# Mutating a nanobody against a Pam3 gp18 domain protein

The starting design is a nanobody directed at a cyanophage baseplate Pam3 plug gp18 domain-containing protein from an unclassified Pseudomonas. All structures and binding effects described here are computed, not measured.

Target: MTTKTLSLPSSYSYFTFQSSLGSNAYTFSFRWLTRFSYYVVSLYDSSGTPVFQGRGLHPGMDLLSGLQLGLGRLYLVGEPATVANLGMTNVLTWEY

Starting design: EVQLVESGGGLVQAGGSLRLSCVASGITLGGYQLAWYRQPPGNERDWVATIHGDITVYADSVKGRFTVSRDNAKNTLYLQMNSLEPEDTATYYCWDYRGRIWGQGTLVTVSS

The predicted pose of the binder on its target:
């Protein structure tokens, strides 16, 4: 089992970035849902095609679950995310 | 049936150490994200530390003093608490994020 961590900025209710999972680049989108008090994540491939949209970011929940992409698992590890603590007391982890 | 059982709490003087254990049954701890939380008297539960694989993350208030670890052969999660302060007084719980299960808790009292 191999792990890679992805850096996340704190203090943004919405942001995007690109990072690779394996040999392919993806665009990650994070949006804070103030009413529900958690982030949702969307992932887009290099063509801009959604891989998934609007999945909740909760510790220990695999964002790639059920998609059968062969990419492994993608989890938040640490404290439940807030705008203030994202990427500080939690870390987005890719296991492959 | 899945169960988490905490133990190792007790009364200790400030500056002392304790090692808490959380033994799981009905579930294998390896490969799962697990955490310690604590609930000070009269307050809400606060996150303390998380372990998932080789990754550990700590609350700022306990960094450098507490170490979370696990022994997969014994199906046990540990919390080594050093340099204890009166502010560490709380009931400590282990938490399994996938099973969404709390243990019963173990009380730690740190006297000044």
């Amino acid at each position: 089992m191999t792990t890679k961590t992805l850096s996340l900025p704190s203090s943004y209710s919405y942001f995007t970035f690109q990072s690779s999972l394996g040999s392919n680049a993806y665009t990650f989108s994070f949006r804070w849902l103030t009413r529900f008090s958690y982030y949702v994540v969307s992932l887009y491939d290099s063509s801009g095609t959604p891989v998934f949209q609007g999945r909740g970011l909760h510790p220990g929940m695999d964002l790639l679950s059920g998609l059968q992409l062969g990419l492994g698992r993608l989890y938040l590890v640490g404290e439940p995310a807030t705008v203030a603590n994202l990427g500080m007391t939690n870390v987005l982890t890719w296991e492959y | 049936e899945v169960q988490l059982v905490e133990s190792g709490g007790g009364l200790v003087q400030a500056g002392g150490s304790l090692r808490l254990s959380c033994v799981a049954s009905g579930i294998t701890l390896g490969g799962y994200q697990l955490a310690w939380y604590r609930q000070p008297p009269g307050n809400e539960r606060d996150w303390v530390a998380t372990i998932h694989g080789d990754i550990t993350v700590y609350a700022d208030s306990v960094k450098g003093r507490f170490t979370v670890s696990r022994d997969n052969a014994k199906n046990t999660l540990y919390l080594q608490m050093n340099s204890l302060e009166p502010e560490d007084t709380a009931t400590y719980y282990c938490w399994d994020y996938r099973g969404r299960i709390w243990g019963q808790g173990t009380l730690v009292t740190v006297s000044s």

Numbering runs sequentially along each chain, without an antibody scheme. The binder lies across a target strand carrying Tyr75 and Val77, and over the neighboring loops. Its Gln33, in CDR1, packs against target Pro59 and Val77 and hydrogen-bonds to the backbone of Leu76 and Gly78. In CDR2, Thr50 rests on target Gly78, His52 on Tyr75 and Val77, Ile55 on Val77 and Thr93, and Val57 on Val77, Gly78 and Thr89. Framework Trp47 covers target Gly78, Glu79 and Thr89, while Tyr97 in CDR3 meets target Pro59.

Each candidate carries two binder mutations and is compared with the running best, initially this design.

## Candidate 1: G31D and I55Y

The predicted effect of G31D with I55Y is unfavorable for binding. No reliable pose emerges, and the starting design stays. Binder Gly31 has no steady target contact, whereas Ile55 lies on target Val77 and Thr93, where an aromatic ring may be too bulky.

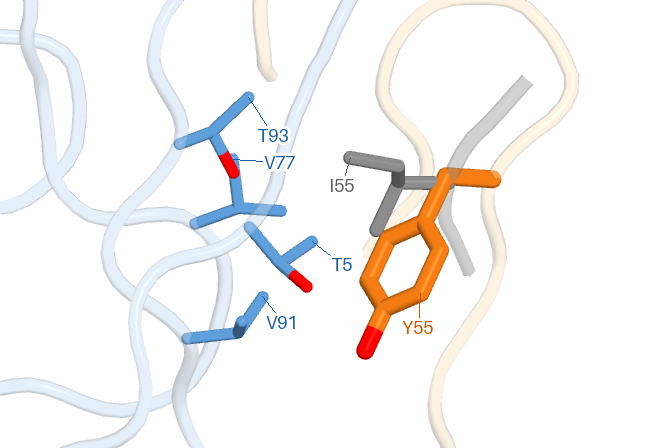
I55Y near target Thr5, Val77, Val91 and Thr93, with the old side chain gray, the new one orange and target residues blue. Each close-up shows one of several predicted models, with close polar atoms joined by dashes; the description keeps to bonds found in a majority of the models.

## Candidate 2: Y32N and Y97W

Placed in the running best, Y32N and Y97W seem strongly favorable to predicted binding. Binder position 32 makes no steady contact before or after. Trp97 keeps tyrosine's contact with target Pro59 and also reaches Pro80. Proline rings pack well against aromatic faces, so the broader indole plausibly helps, though Asn32 could contribute indirectly. Both mutations carry forward.

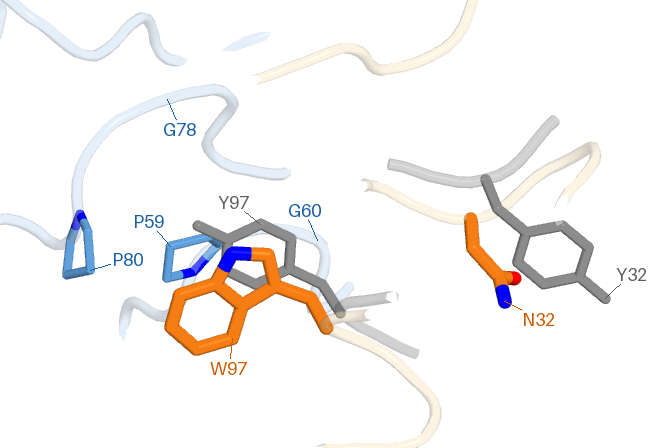
Y97W and Y32N with target Pro59, Gly60, Gly78 and Pro80.

## Candidate 3: I55L and R100N

The I55L/R100N mutant is expected to bind far less avidly than the running best, and is dropped. Its placement is uncertain. Leucine shifts the branch point of a side chain that fitted target Val77 and Thr93, while binder Arg100 only grazed target Met61. Either change could be responsible.

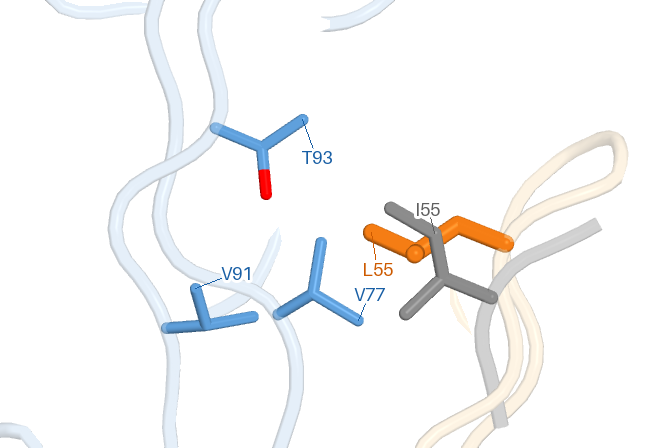
I55L beside target Val77, Val91 and Thr93.

## Candidate 4: H52Y and I55M

For H52Y with I55M, the computed effect is highly unfavorable. The model cannot settle on a pose. Both original residues touch target Val77, so a larger ring beside a longer, flexible chain may disrupt their shared packing.

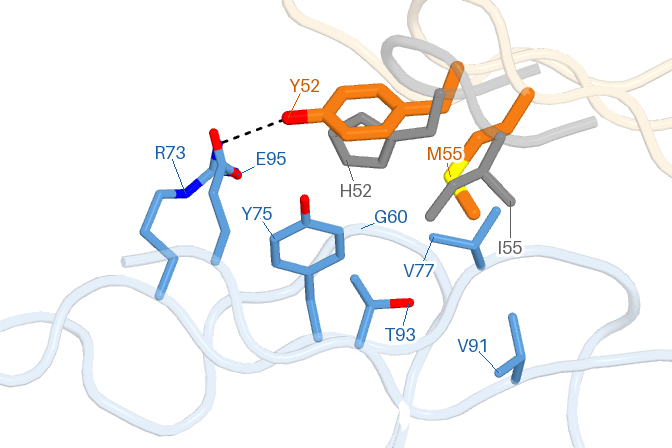
H52Y and I55M with target residues including Tyr75, Val77 and Thr93.

## Candidate 5: T50S and T56I

T50S and T56I appear to favor predicted binding greatly, and both join the running best. Ser50 still packs on target Gly78 and now hydrogen-bonds to its backbone. Glycine leaves the main chain exposed, and shedding threonine's methyl may ease the hydroxyl's approach. Binder position 56 has no steady contact in either form, while Ile55 trades target Thr93 for Thr3.

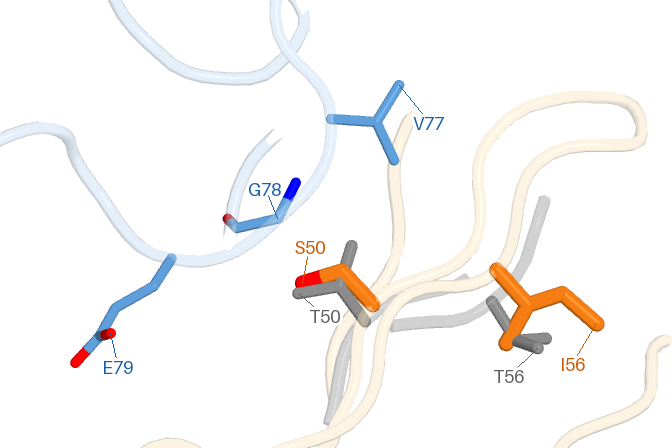
T50S and T56I with target Val77, Gly78 and Glu79.

## Candidate 6: S50R and I55M

The S50R/I55M mutant is predicted to bind much more weakly than the running best. It has no dependable pose. Arginine probably cannot fit where serine nestles against target Gly78, and methionine lacks the compact shape that Ile55 presents to target Thr3 and Val77.

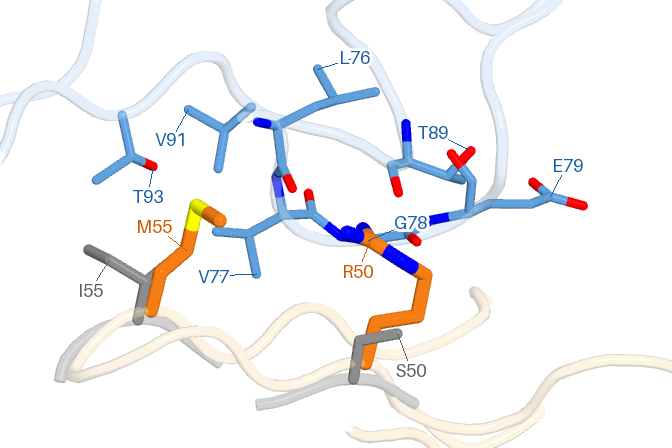
S50R and I55M laid onto the earlier pose, near target Val77, Gly78 and Thr93.

## Candidate 7: Q33E and R100P

Q33E with R100P has a sharply unfavorable modelled effect. The binder's position becomes unclear. In the running best, Gln33 packs on target Pro59, Gly60 and Val77 and bonds to the backbone of Leu76 and Gly78. Glutamate has a similar shape but brings a charge and loses the hydrogen-bond donor. Binder Arg100 has no steady contact here, though proline could distort CDR3.

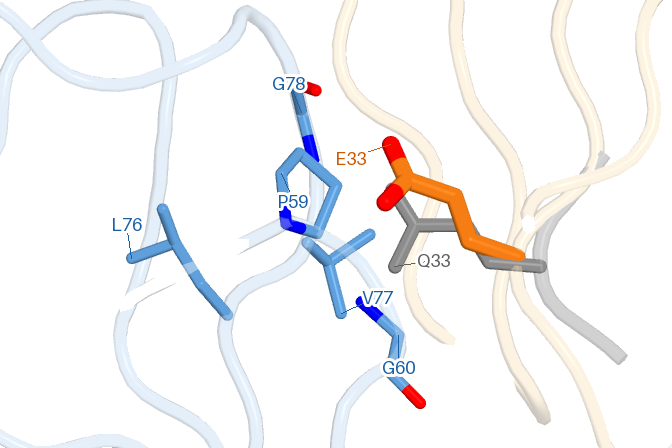
Q33E laid onto the earlier pose, with target Pro59, Gly60, Leu76, Val77 and Gly78.

## Candidate 8: S50T and I55L

In the running best, S50T and I55L look very unfavorable to predicted binding. No trustworthy pose results. Threonine restores the methyl beside target Gly78, and leucine reshapes the contact with target Thr3 and Val77. Even conservative swaps may be costly when combined.

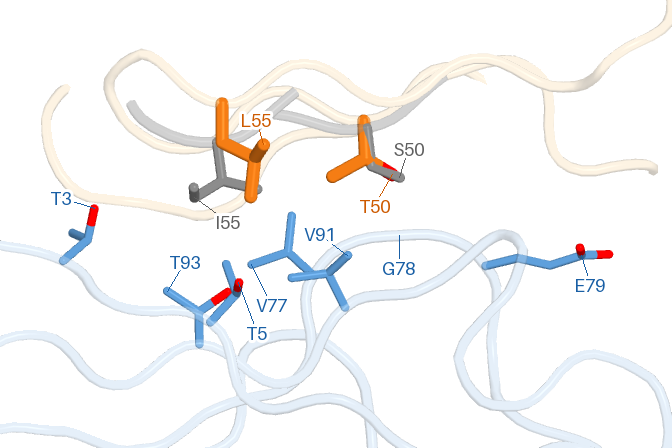
I55L and S50T with target residues including Thr3, Val77 and Gly78.

## Candidate 9: H52K and I55V

The H52K/I55V mutant is expected to bind far less tightly than the running best. Lys52 keeps histidine's packing on target Tyr75 and Val77, but loses Gly60 and brings a positive charge near target Arg73. The shorter Val55 holds target Val77 but no longer reaches Thr3. Repulsion and lost packing may both contribute.

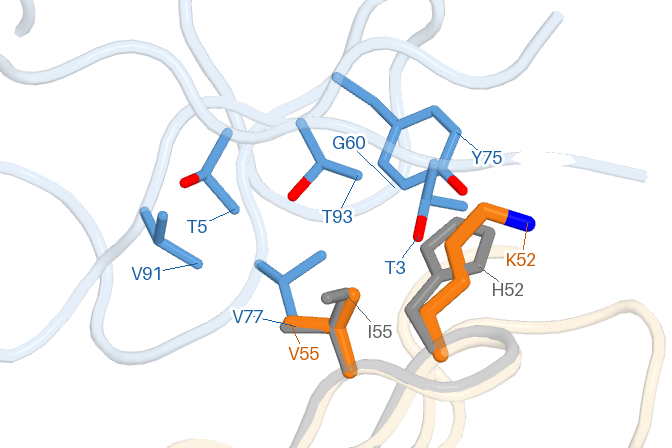
I55V and H52K with target residues including Thr3, Tyr75 and Val77.

## Candidate 10: Q33M and S50D

The predicted effect of Q33M with S50D is strongly unfavorable. The model finds no convincing placement. Methionine cannot reproduce glutamine's hydrogen bonds to the target backbone, and aspartate would put a negative charge against target Gly78, near Glu79.

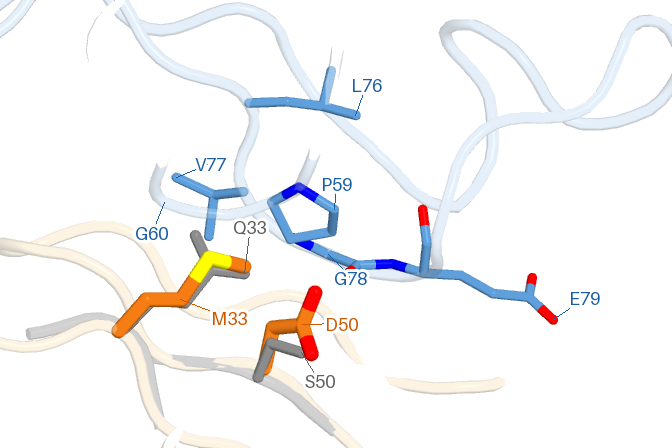
Q33M and S50D laid onto the earlier pose, near target Pro59, Leu76, Gly78 and Glu79.

## Candidate 11: G31A and I55L

G31A and I55L seem unfavorable to predicted binding, and neither is kept. Like glycine, binder Ala31 makes no steady contact. Leu55 retains target Val77 but exchanges Thr3 for Val91. Leucine can therefore be accommodated, though perhaps less snugly than isoleucine. Alanine might also restrict CDR1.

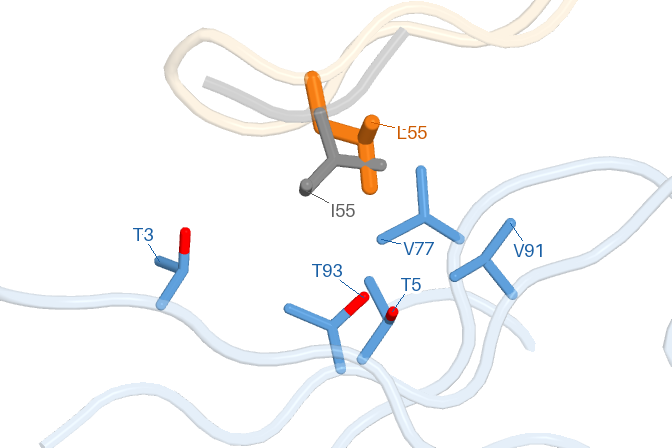
I55L with target Thr3, Thr5, Val77, Val91 and Thr93.

## Candidate 12: S50T and W97Y

The S50T/W97Y mutant is predicted to bind much less avidly than the running best. Thr50 touches target Gly78 without the hydrogen bond, and Tyr97 keeps target Pro59 but loses Pro80. Binder Ile55 also loses target Thr3, and binder Val57 loses target Val77. Since Asn32 and Ile56 remain, this double reversion suggests that Ser50, Trp97 or both account for much of the earlier gains.

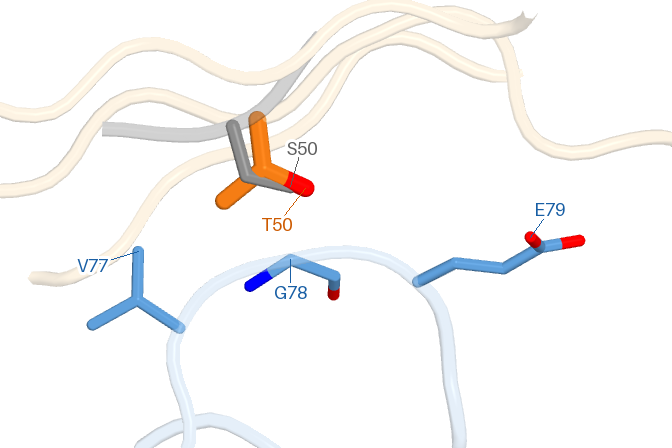
S50T beside target Val77, Gly78 and Glu79.

## Candidate 13: Q33Y and I55L

For Q33Y with I55L, the computed effect is markedly unfavorable. The pose is unresolved. A rigid ring seems ill suited to replace the slim amide that reaches the backbone of target Leu76 and Gly78, and leucine again alters the side chain facing target Val77.

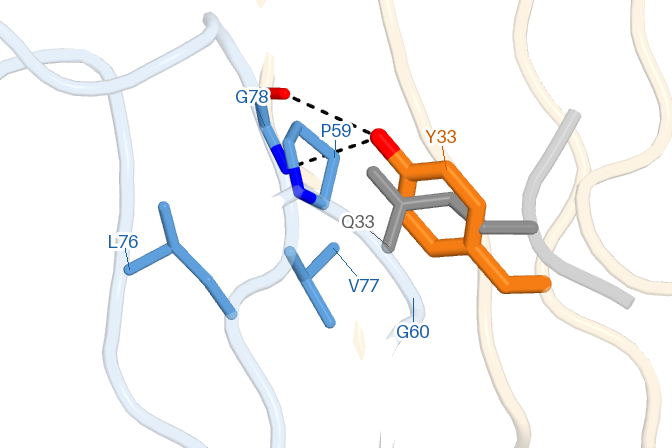
Q33Y with target Pro59, Gly60, Leu76, Val77 and Gly78.

## Candidate 14: I55H and W97V

I55H and W97V appear highly unfavorable to predicted binding. No pose is well supported. Histidine sets a polar ring against target Val77, and valine is probably too small to span target Pro59 and Pro80 as tryptophan does.

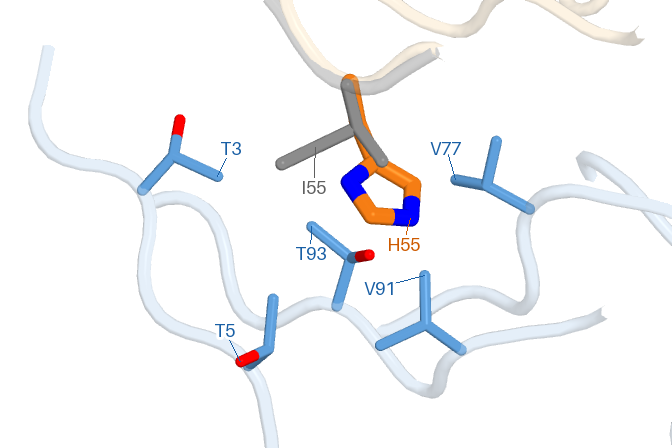
I55H laid onto the earlier pose, near target Thr3, Thr5, Val77, Val91 and Thr93.

## Candidate 15: Q33Y and H52N

The Q33Y/H52N mutant is expected to bind far more weakly than the running best. It docks differently. Tyr33 packs along target His58 to Met61 and bonds to the Pro59 backbone. Asn52 leaves target Gly60, Tyr75 and Val77 to touch Met61 and bond to the Asp62 backbone. These new contacts apparently cannot make up for leaving the strand.

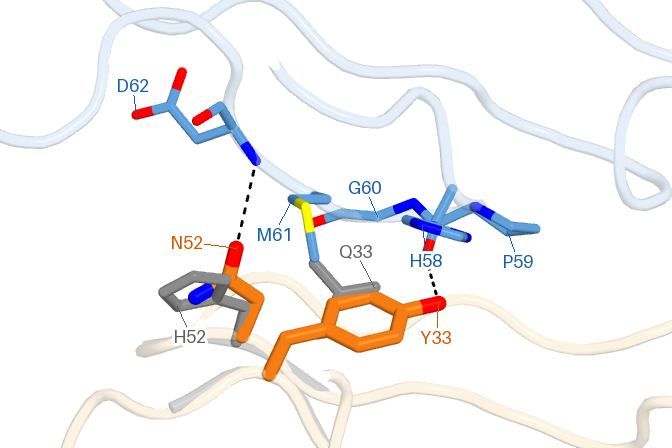
Q33Y and H52N with target His58 to Asp62, the old binder laid onto the new pose.

## Candidate 16: H52Q and G99S

The modelled effect of H52Q with G99S is favorable, and both mutations enter the running best. Gln52 keeps histidine's packing on target Tyr75 and Val77 but drops Gly60, while binder position 99 has no steady contact either way. These contacts do not explain the gain. A flexible, neutral side chain may suit the neighborhood of target Arg73, or serine may steady CDR3.

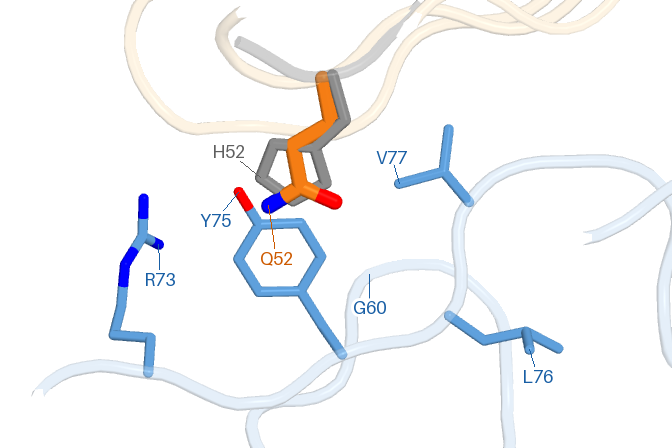
H52Q with target Gly60, Arg73, Tyr75, Leu76 and Val77.

## Candidate 17: I51P and Q52V

Added to the running best, I51P and Q52V look strongly unfavorable to predicted binding. The docking is uncertain. Binder Ile51 only brushes target Val77, but proline could bend the CDR2 backbone, and valine may lack glutamine's reach toward target Tyr75.

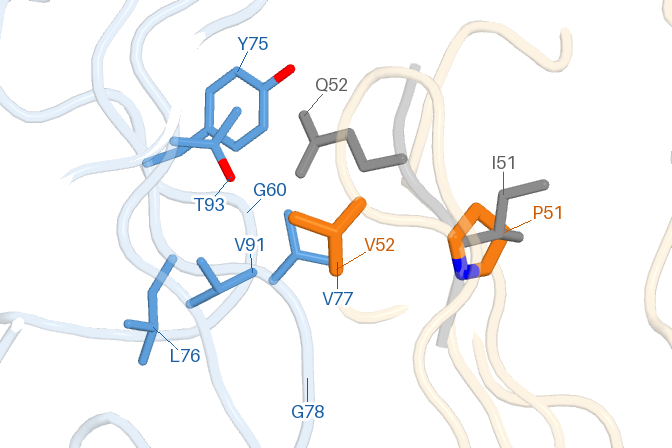
Q52V and I51P laid onto the earlier pose, near target Tyr75, Val77 and Gly78.

## Candidate 18: S50H and I55F

The S50H/I55F mutant is predicted to bind much less tightly than the running best. It yields no credible pose. Ser50 sits against target Gly78, and Ile55 now touches target Thr3, Val77 and Thr93. Rings at these positions probably crowd the interface.

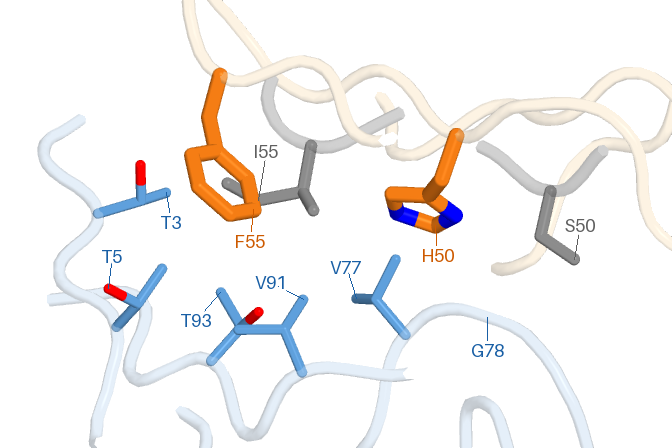
I55F and S50H with target residues including Thr3, Val77, Gly78 and Thr93.

## Candidate 19: Q33L and I51G

Q33L with I51G has a severely unfavorable predicted effect. The binder shifts to another pose, where Leu33 touches target His58 and Met61 without glutamine's backbone bonds. Gly51 gives up isoleucine's faint contact with target Val77 and may loosen CDR2. As with Tyr33, replacing the amide accompanies a move toward the target's His58 loop.

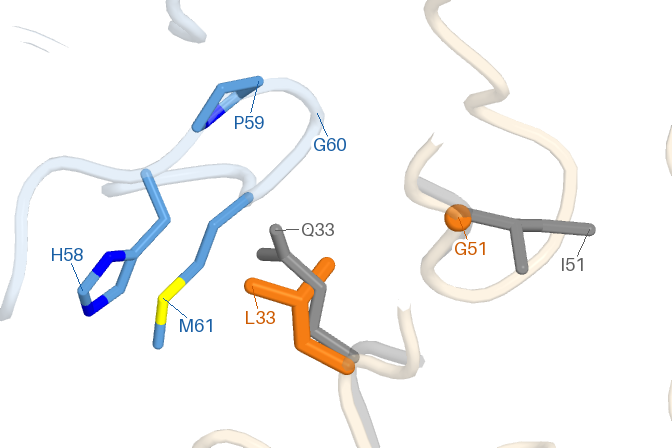
Q33L and I51G with target His58 to Met61, the old binder laid onto the new pose.

## The final design

Candidate 16 is the overall best, carrying Y32N, T50S, H52Q, T56I, Y97W and G99S. It is predicted to bind far better than the start, with a confidently modelled interface.

Final design: EVQLVESGGGLVQAGGSLRLSCVASGITLGGNQLAWYRQPPGNERDWVASIQGDIIVYADSVKGRFTVSRDNAKNTLYLQMNSLEPEDTATYYCWDWRSRIWGQGTLVTVSS

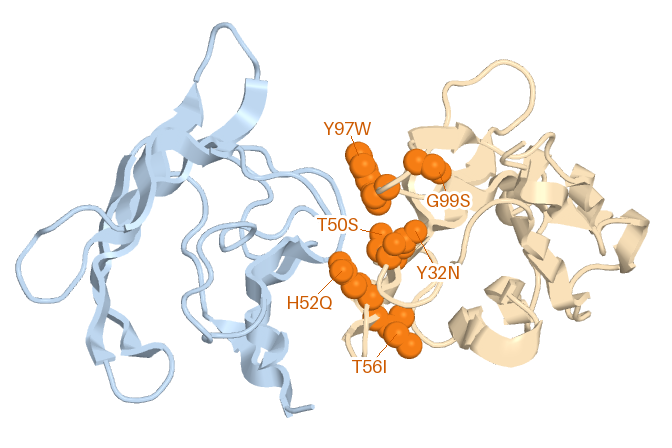
The whole final complex, with the target pale blue, the binder pale orange and side chains that differ from the start as orange spheres.

## What this target wants from a binder

The predictions favor a close fit around target Val77 and Gly78, flanked by contact with Pro59 and Pro80. Because mutations come in pairs, each individual preference is an inference.

On the binder, they favor glutamine at 33, whose amide bonds to the backbone of target Leu76 and Gly78, and tryptophan at 97 to cover both prolines. Position 50 suits a small residue such as serine. Its hydrogen bond is absent from the final model, so size may matter more. Position 52 does best with neutral glutamine against target Tyr75 and Val77. Position 55 prefers isoleucine, as every candidate replacing it fares worse. Binder Trp47 and Val57 complete the interface toward target Thr89 but are never varied, and Asn32, Ile56 and Ser99 are kept without steady contacts.

The predictions argue against bulk or charge at binder position 50, rings at 55, a positive charge near target Arg73, a smaller residue at 97, and any loss of the Gln33 amide.